# A nanobody on the helical face of an LprI-domain protein

The surface this nanobody covers is built from helices, with charged and polar side chains scattered among nonpolar and aromatic ones. It belongs to a lysozyme inhibitor LprI N-terminal domain-containing protein from Pseudoalteromonas, and the sequence may be just one domain of it. Every structure and binding effect described here is predicted by computation, not measured.

Target: MKRTNLMALSLLLAPSVHALDNLRDCSALESDHPEKAKKYIQCLDQNIELLKSSEQTWFQKLKLDIEKIQEDTGNTQLLPIIKRAASNQVNYMEDTCRWRYLHKMPNPTKAAIAYKTCEINLRKQNLETLKMPY

Starting nanobody: EVQLVESGGGLVQAGGSLRLSCAASGSIFYFYLMRWYRQAPGKQRELVASILRSGSADYVDSVKGRFTISRDNAENTLYLQMNSLKPEDTAVYYCWDRDGEFSTKTYWGQGTQVTVSS

Computed backbone of the complex, before any changes:
């Protein structure tokens, strides 16, 4: 099966293979030991980037839908509120994960892992919120 | 896919003002740290001002009291208000962003020219 056309279509509209179900399983790499933890942290970072990409895709869908709804109805308050909610979600996530980081200091490896696992969990939750029907 | 685009540069007389803007496209996630840099002909690129997502700002001494950095997190946009401009402020001004507190991903704009005539 040729990837080029199918992958482009799958990202936008088609019922695709479960892209978020394809987050990498990092559990076999889990380690607090600094040398071994480098691969674990790399795996967590890869999942963070996948989640960021998915969040961007779903937010763009929401933005376009809401722009059309505002155009059709004249209700111009929807998009500003949605953008502010996205900004507040980022602030919430960073503060929530920062205290978990600080709780593990002075061990920098444990602190980094705590932050990144926290970020993964909150980005998954945000993604589910972005997917909610409206 | 993220692109930073600066605008608001131009030619202005000494003592004048300009407002620079930097808009991000292709990303809807708000950057943690944003900065303005500038590069005069034949010189190294230098930091001008920094701002955190919280709004906490910092400046180099040569622009303190004259320049104000600000950001609009909901619009993912960075600003530099430049007042009391001097000929030595002449440079290409660049927007720079980092997307997370612990991220190594950074982005540069293409630059906007600011020319201050005496």
């Amino acid at each position: 099966m040729k990837r080029t056309n199918l992958m482009a279509l799958s990202l936008l509209l088609a019922p695709s293979v479960h892209a978020l179900d394809n987050l990498r399983d990092c559990s076999a790499l889990e380690s607090d030991h600094p040398e071994k933890a480098k691969k674990y942290i790399q795996c967590l970072d890869q999942n963070i980037e996948l989640l960021k990409s998915s969040e961007q895709t779903w937010f763009q869908k929401l933005k376009l839908d809401i722009e059309k709804i505002q155009e059709d109805t004249g209700n111009t308050q929807l998009l500003p509120i949605i953008k502010r909610a996205a900004s507040n979600q980022v602030n919430y996530m960073e503060d929530t994960c920062r205290w978990r980081y600080l709780h593990k200091m002075p061990n920098p490896t444990k602190a980094a892992i705590a932050y990144k696992t926290c970020e993964i969990n909150l980005r998954k939750q945000n993604l589910e919120t972005l997917k909610m029907p409206y | 896919e993220v692109q930073l685009v600066e605008s608001g540069g131009g030619l202005v007389q000494a003592g004048g003002s300009l407002r620079l803007s930097c808009a991000a496209s292709g990303s809807i996630f708000y950057f943690y740290l944003m900065r303005w840099y500038r590069q005069a002909p034949g010189k190294q690129r230098e930091l001008v001002a920094s701002i955190l997502r919280s709004g906490s700002a910092d400046y180099v001494d040569s622009v303190k009291g004259r320049f104000t950095i600000s950001r609009d997190n909901a619009e993912n946009t960075l600003y530099l208000q430049m007042n009391s401009l001097k000929p030595e402020d002449t440079a290409v001004y660049y927007c720079w962003d980092r997307d997370g507190e612990f991220s190594t991903k950074t982005y540069w704009g293409q630059g906007t020219q600011v020319t201050v005539s005496s």

Numbering runs sequentially along each chain, without an antibody scheme. Mutations are always in the binder, and each mutant is compared with the parent sequence, the best design so far.

## CDR1 and its neighboring loops

What does F29→Y/A57→T/D99→E/T104→S do across the three binding loops?

Prediction: The mutant underperforms in silico. In the parent, F29 lies against target K52, E55 and Q56, and D99 forms a salt bridge with target K52; binder positions 57 and 104 have no steady partner. The mutant cannot be placed reliably, so the cause stays unknown.

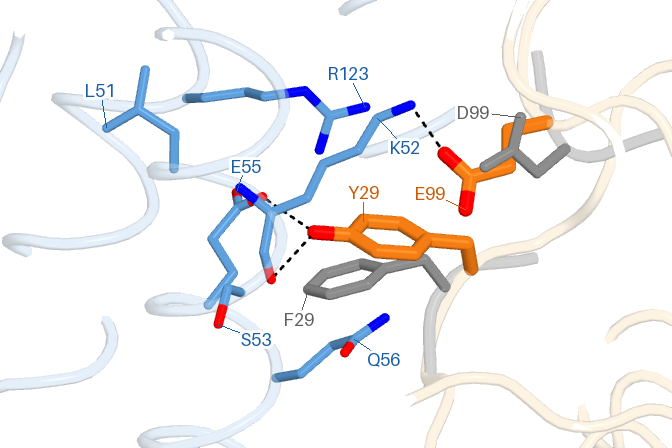
F29→Y and D99→E near target K52, E55 and Q56, with old side chains gray, new ones orange and target residues blue. Throughout, dashed lines are the polar contacts of just the one model drawn; some don't hold up in repeat predictions, and the text doesn't count them.

How does I28→L/Y30→D/E101→D/F102→V, in CDR1 and CDR3, fare?

Prediction: Binding is computed to be weaker. The parent's I28 meets target Q56 and F59, Y30 covers target A86 and S87, E101 pairs with target R98, and F102 rests on target Y101 and Y115. Losing aromatic surface or acidic reach might matter, but the new pose is too uncertain to tell.

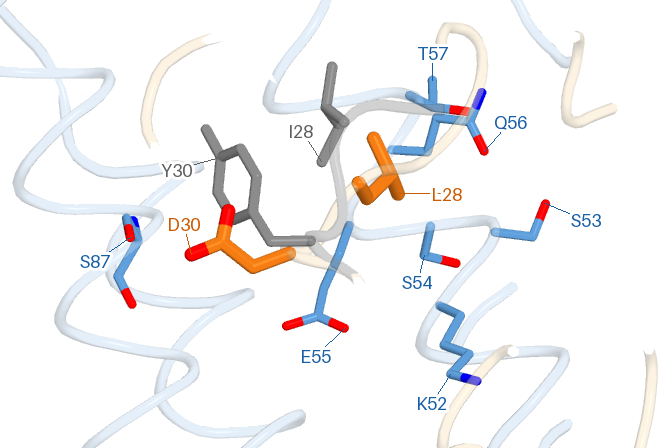
Y30→D and I28→L, overlaid on the parent's pose, near target E55, Q56 and S87.

What about F29→Y/Y30→F/A57→T/D99→E?

Prediction: It is inferior by the score. A hydroxyl is added to the ring beside target Q56 and removed from the ring beside target S87, while the acid facing target K52 lengthens. No dependable pose shows which change matters.

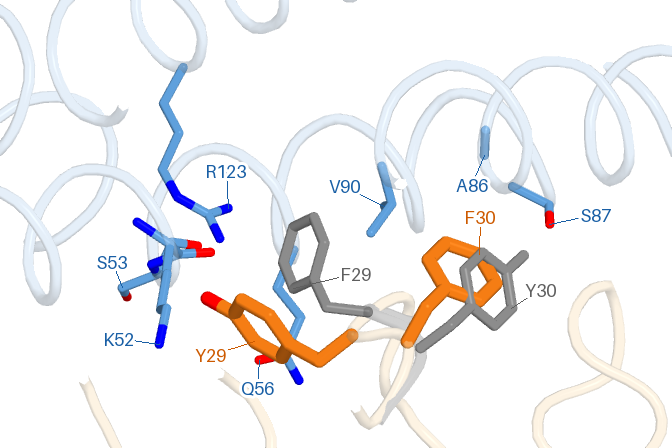
F29→Y and Y30→F near target K52, Q56, A86 and S87.

And Y30→R alone?

Prediction: This is expected to reduce affinity. A flexible cation may cover target A86 and S87 less well than a flat ring, though its placement is unresolved.

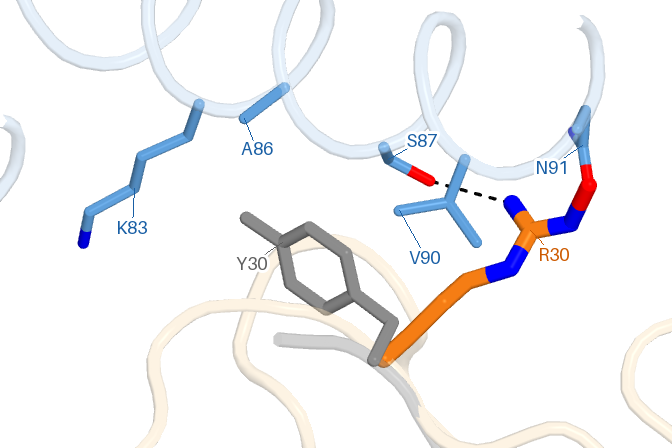
Y30→R near target A86, S87 and V90.

## CDR2 beside target V90 and E94

What happens when both charges are kept, in R53→K/E101→D?

Prediction: The pair is predicted to destabilize the complex. Binder R53 leans on target V90 and bridges to target E94, while binder E101 bridges to target R98. Both replacements are shorter, so reach may matter, but no trustworthy pose confirms it.

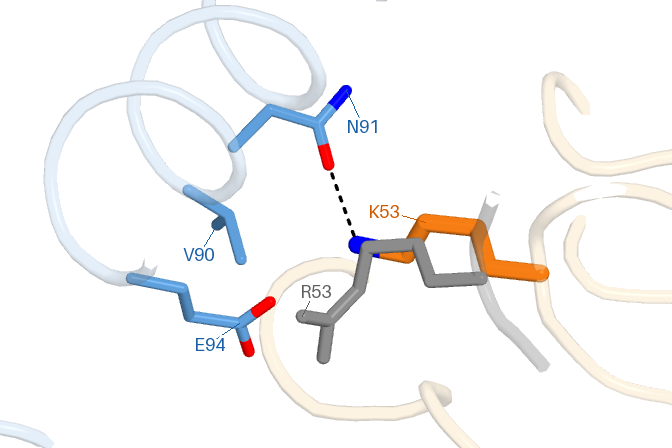
R53→K near target V90, N91 and E94.

How does a ring do here, with R53→Y?

Prediction: Predicted binding is weaker. Tyrosine could cover target V90 but cannot form a salt bridge with target E94. With the pose in doubt, that explanation is tentative.

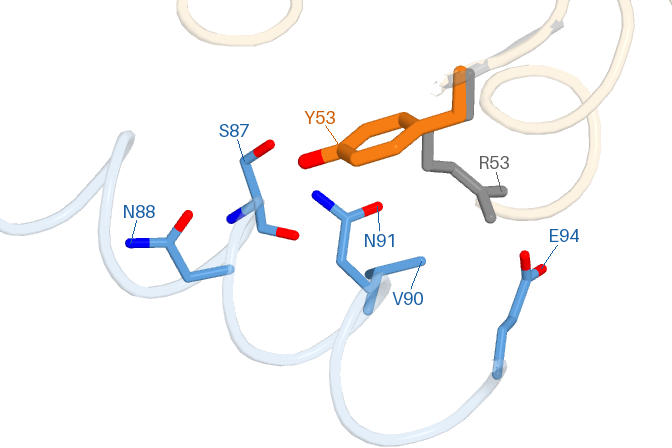
R53→Y, overlaid on the parent's pose, near target S87, V90 and E94.

## The loops along target Q56 and Y115

What follows from G26→H/F102→T, in CDR1 and CDR3?

Prediction: The mutant outperforms in silico and becomes the parent sequence. G26 had a backbone hydrogen bond to target Q56, which H26 only grazes. T102 gives up target Y101, keeps target Y115 and adds a hydrogen bond to target K116.

CDR1 also rearranges. Binder S27 now hydrogen-bonds to target Q56, I28 trades target F59 for A86, F29 reaches target F59, and Y30 leaves target A86 and S87. Neither mutation can be credited alone.

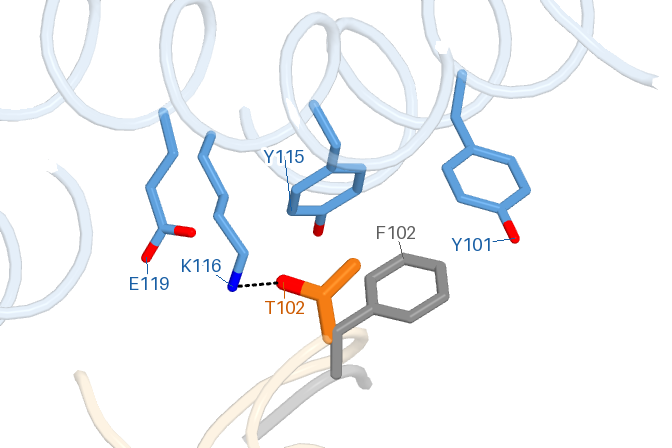
F102→T near target Y101, Y115 and K116.

What does S27→Y/F29→S/Y32→H/T102→K do to those loops?

Prediction: It is expected to enhance affinity, and all four mutations carry forward. Y27 keeps serine's backbone hydrogen bond to target Q56 and spreads over target F59, Q60 and K63. S29 abandons phenylalanine's broad contact with target E55, F59, A86 and R123, only brushing V90. Meanwhile binder I28 settles against target E55 and Q56, gaining a backbone hydrogen bond to the latter.

H32 adds a hydrogen bond to target E94, which tyrosine merely lay against. K102 reaches target Y101 as well as Y115 and bonds to target K116 through the backbone. Moving bulk from position 29 to 27 may seat CDR1 better, but no mutation is isolated.

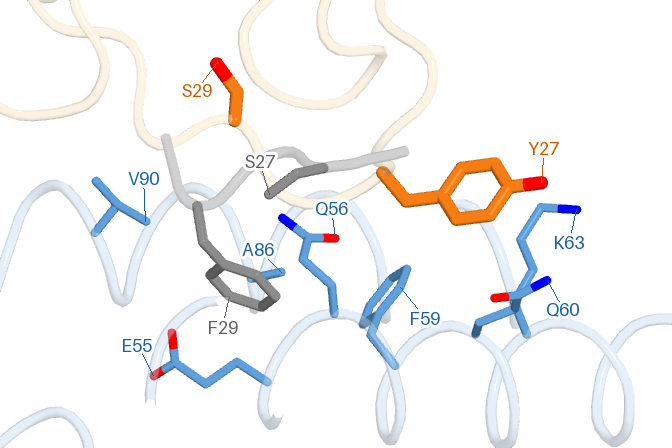
F29→S and S27→Y near target Q56, F59, Q60, K63 and V90.

Does the single CDR1 mutation H26→S matter?

Prediction: It is superior by the score and joins the parent sequence. Histidine in the previous parent rests against target Q56, whereas serine hardly reaches it. The contacts do not explain the gain.

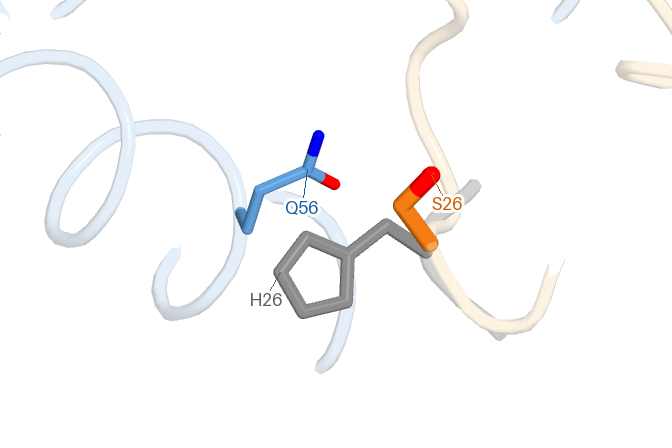
H26→S beside target Q56.

## CDR1 between target K52 and V90, with CDR3 alongside

What comes of S29→W?

Prediction: Predicted binding is much weaker. Where serine skims target V90, tryptophan presses against target F59, K83 and A86. However, binder Y27 loses target Q60, including a hydrogen bond, and binder I28 loses target E55. The large ring probably makes its contacts at its neighbors' expense.

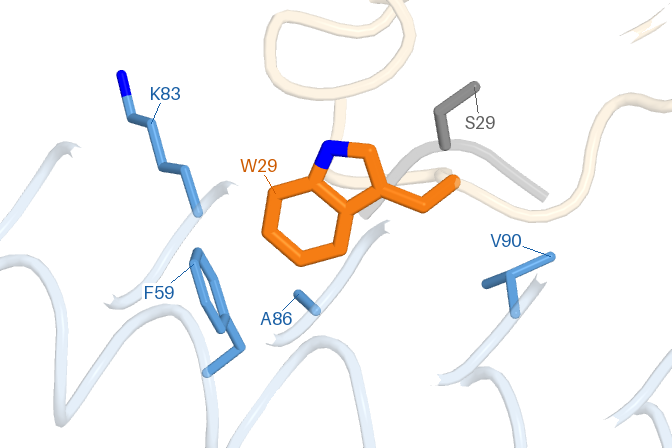
S29→W near target F59, K83, A86 and V90.

How does Y27→M/Y30→R/H32→G/E101→K compare?

Prediction: It underperforms badly in silico. In this parent, Y30 lies among target K52, E55, Q56, V90 and R123, hydrogen-bonding to E55 and the K52 backbone. The mutant removes that ring, the ring on target F59, the hydrogen bonds from H32 and E101 to target E94 and Y115, and the acid paired with target R98. No reliable pose emerges to apportion the loss.

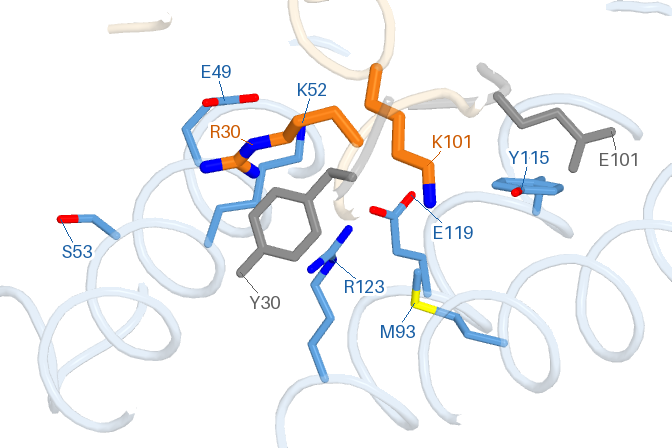
Y30→R and E101→K, overlaid on the parent's pose, near target K52, Y115 and R123.

What if the changes stay within CDR1, as in S26→G/I28→Y/S29→N/Y30→R?

Prediction: Affinity is expected to fall. G26, like serine, scarcely meets target Q56, and N29 gains contact with target A86 and V90. Y28 hydrogen-bonds to target Q56 but lacks isoleucine's contacts with target E55, F59 and A86. R30 retains only target K52, a like charge, and binder Y27 loses its hydrogen bonds to target Q56 and Q60. Any of these could contribute.

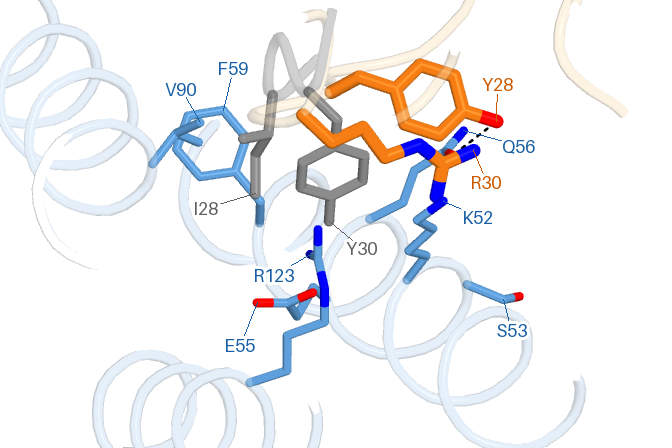
Y30→R and I28→Y near target K52, E55, Q56 and F59.

What does Y30→I do by itself?

Prediction: It is predicted to destabilize the complex severely. Isoleucine keeps only a faint contact with target K52, losing tyrosine's hydrogen bonds and broad packing. Binder Y27 also loses its bond to target Q60 and I28 leaves target A86, although S26 gains a bond to target Q56. The site appears to favor a long ring with a polar tip.

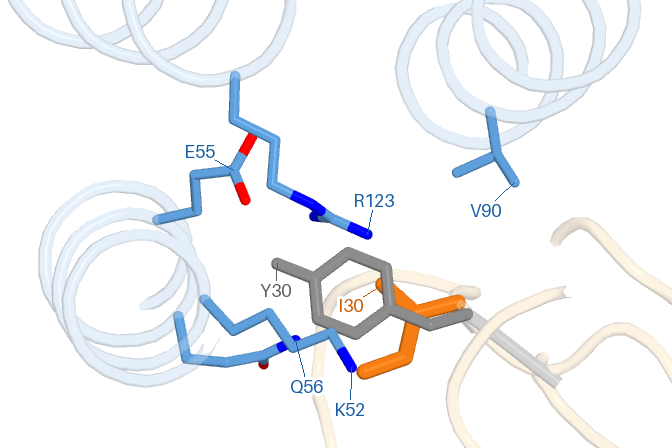
Y30→I near target K52, E55, V90 and R123.

How does I28→F fare?

Prediction: The mutant is inferior by the score. Phenylalanine still meets target Q56, F59 and A86, but loses target E55 and the backbone bond to Q56. Binder Y27 loses its bonds to target Q56 and Q60, while binder E75 gains packing against target K83. The ring may hold CDR1 away from the helix.

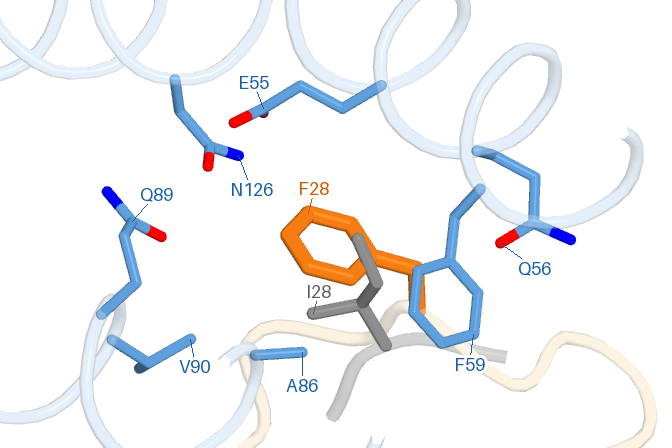
I28→F near target E55, Q56, F59 and A86.

## CDR3 and CDR1 among the target's charges

What is the effect of E101→R/K102→I in CDR3?

Prediction: The pair is expected to reduce affinity sharply. Binder E101 bridges to target R98 and hydrogen-bonds to target Y115, despite sitting near target E94. Arginine reverses this, pairing with E94 but crowding the positive R98, and it loses the Y115 bond. I102 keeps the aromatic contacts without the backbone bond to target K116.

Farther away, binder I28, Y30 and D99 each lose some contact. The charge reversal is a plausible cause, but it is not tested alone.

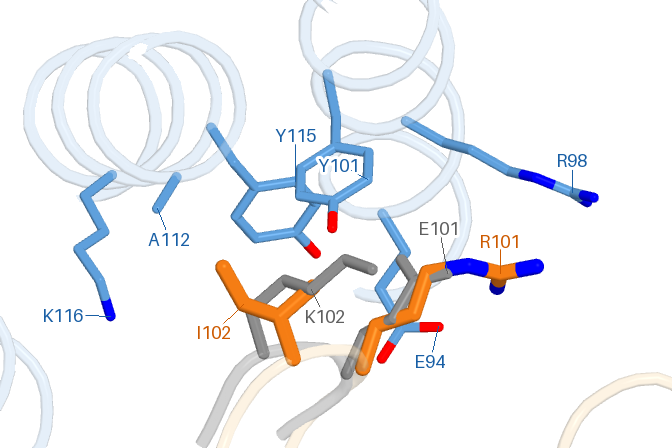
E101→R and K102→I near target E94, R98, Y115 and K116.

And S103→N, one step along the loop?

Prediction: Modelled binding is weaker. Serine lightly touches target K52, whereas asparagine hydrogen-bonds to target E49. Binder D99 loses its backbone bond to target K52, so the new bond may come with an unfavorable shift of the loop.

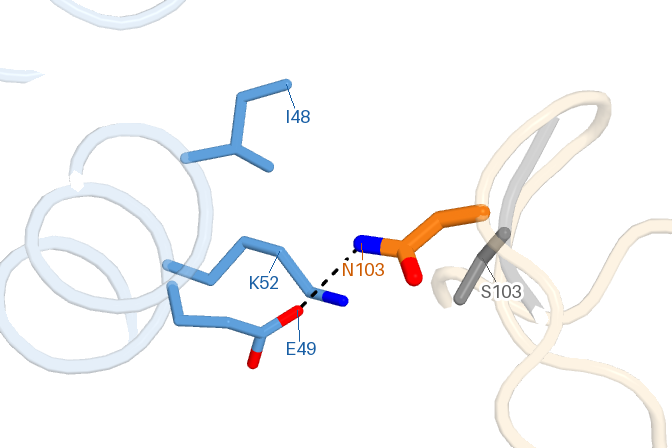
S103→N near target E49 and K52.

What does I28→Y/Y30→D do in CDR1?

Prediction: It underperforms in silico. Y28 keeps isoleucine's packing partners and hydrogen-bonds to target N126, but loses the backbone bond to target Q56. D30 keeps target V90 and bridges to target R123, yet approaches the negative target E119 and leaves target K52, E55 and Q56. Binder Y27 again loses its bond to target Q60. The new polar contacts apparently fail to repay these losses.

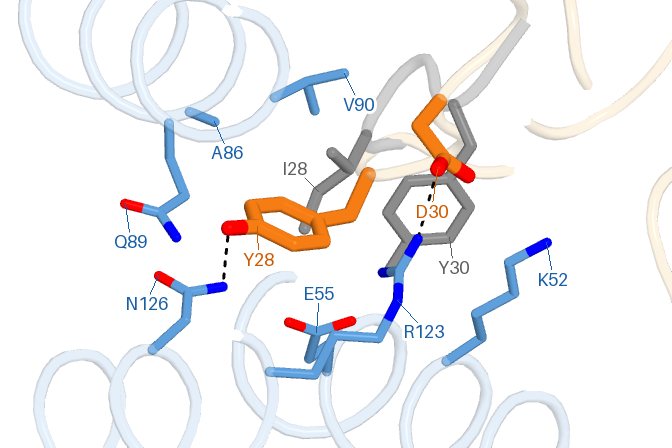
I28→Y and Y30→D near target E55, V90, R123 and N126.

## The interface as a whole

The best design carries G26→S/S27→Y/F29→S/Y32→H/F102→K. Its predicted binding is far stronger than the starting nanobody's, and its interface is modelled with confidence.

Best sequence: EVQLVESGGGLVQAGGSLRLSCAASSYISYFHLMRWYRQAPGKQRELVASILRSGSADYVDSVKGRFTISRDNAENTLYLQMNSLKPEDTAVYYCWDRDGEKSTKTYWGQGTQVTVSS

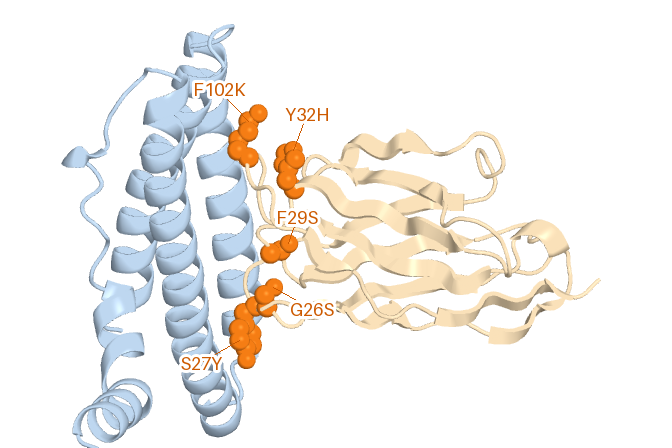
The final complex, with the target pale blue, the binder pale orange and the side chains that differ from the start as orange spheres.

The predictions favor a CDR1 that lies close along target Q56. Binder Y27 covers target F59, Q60 and K63, a branched aliphatic I28 fits beside target F59 and A86, and Y30 supplies both a ring and hydrogen bonds near target K52 and E55. Small serines suit binder positions 26 and 29.

Polar contacts complete the favored interface, though most are not tested singly. H32 bonds to target E94, and R53 now bonds to target S87 and N91 while covering V90. In CDR3, D99, E101 and K105 pair with target K52, R98 and E49 respectively, and K102 lies along target Y101 and Y115. Framework E75 pairs with target K83.

The predictions disfavor rings at binder position 28, tryptophan at 29, replacing Y30 or R53, and asparagine at 103. Both mutants with a positive charge at 101 also fare badly. On this surface, a new contact tends to be a poor trade when it costs the hydrogen bonds that seat the loops.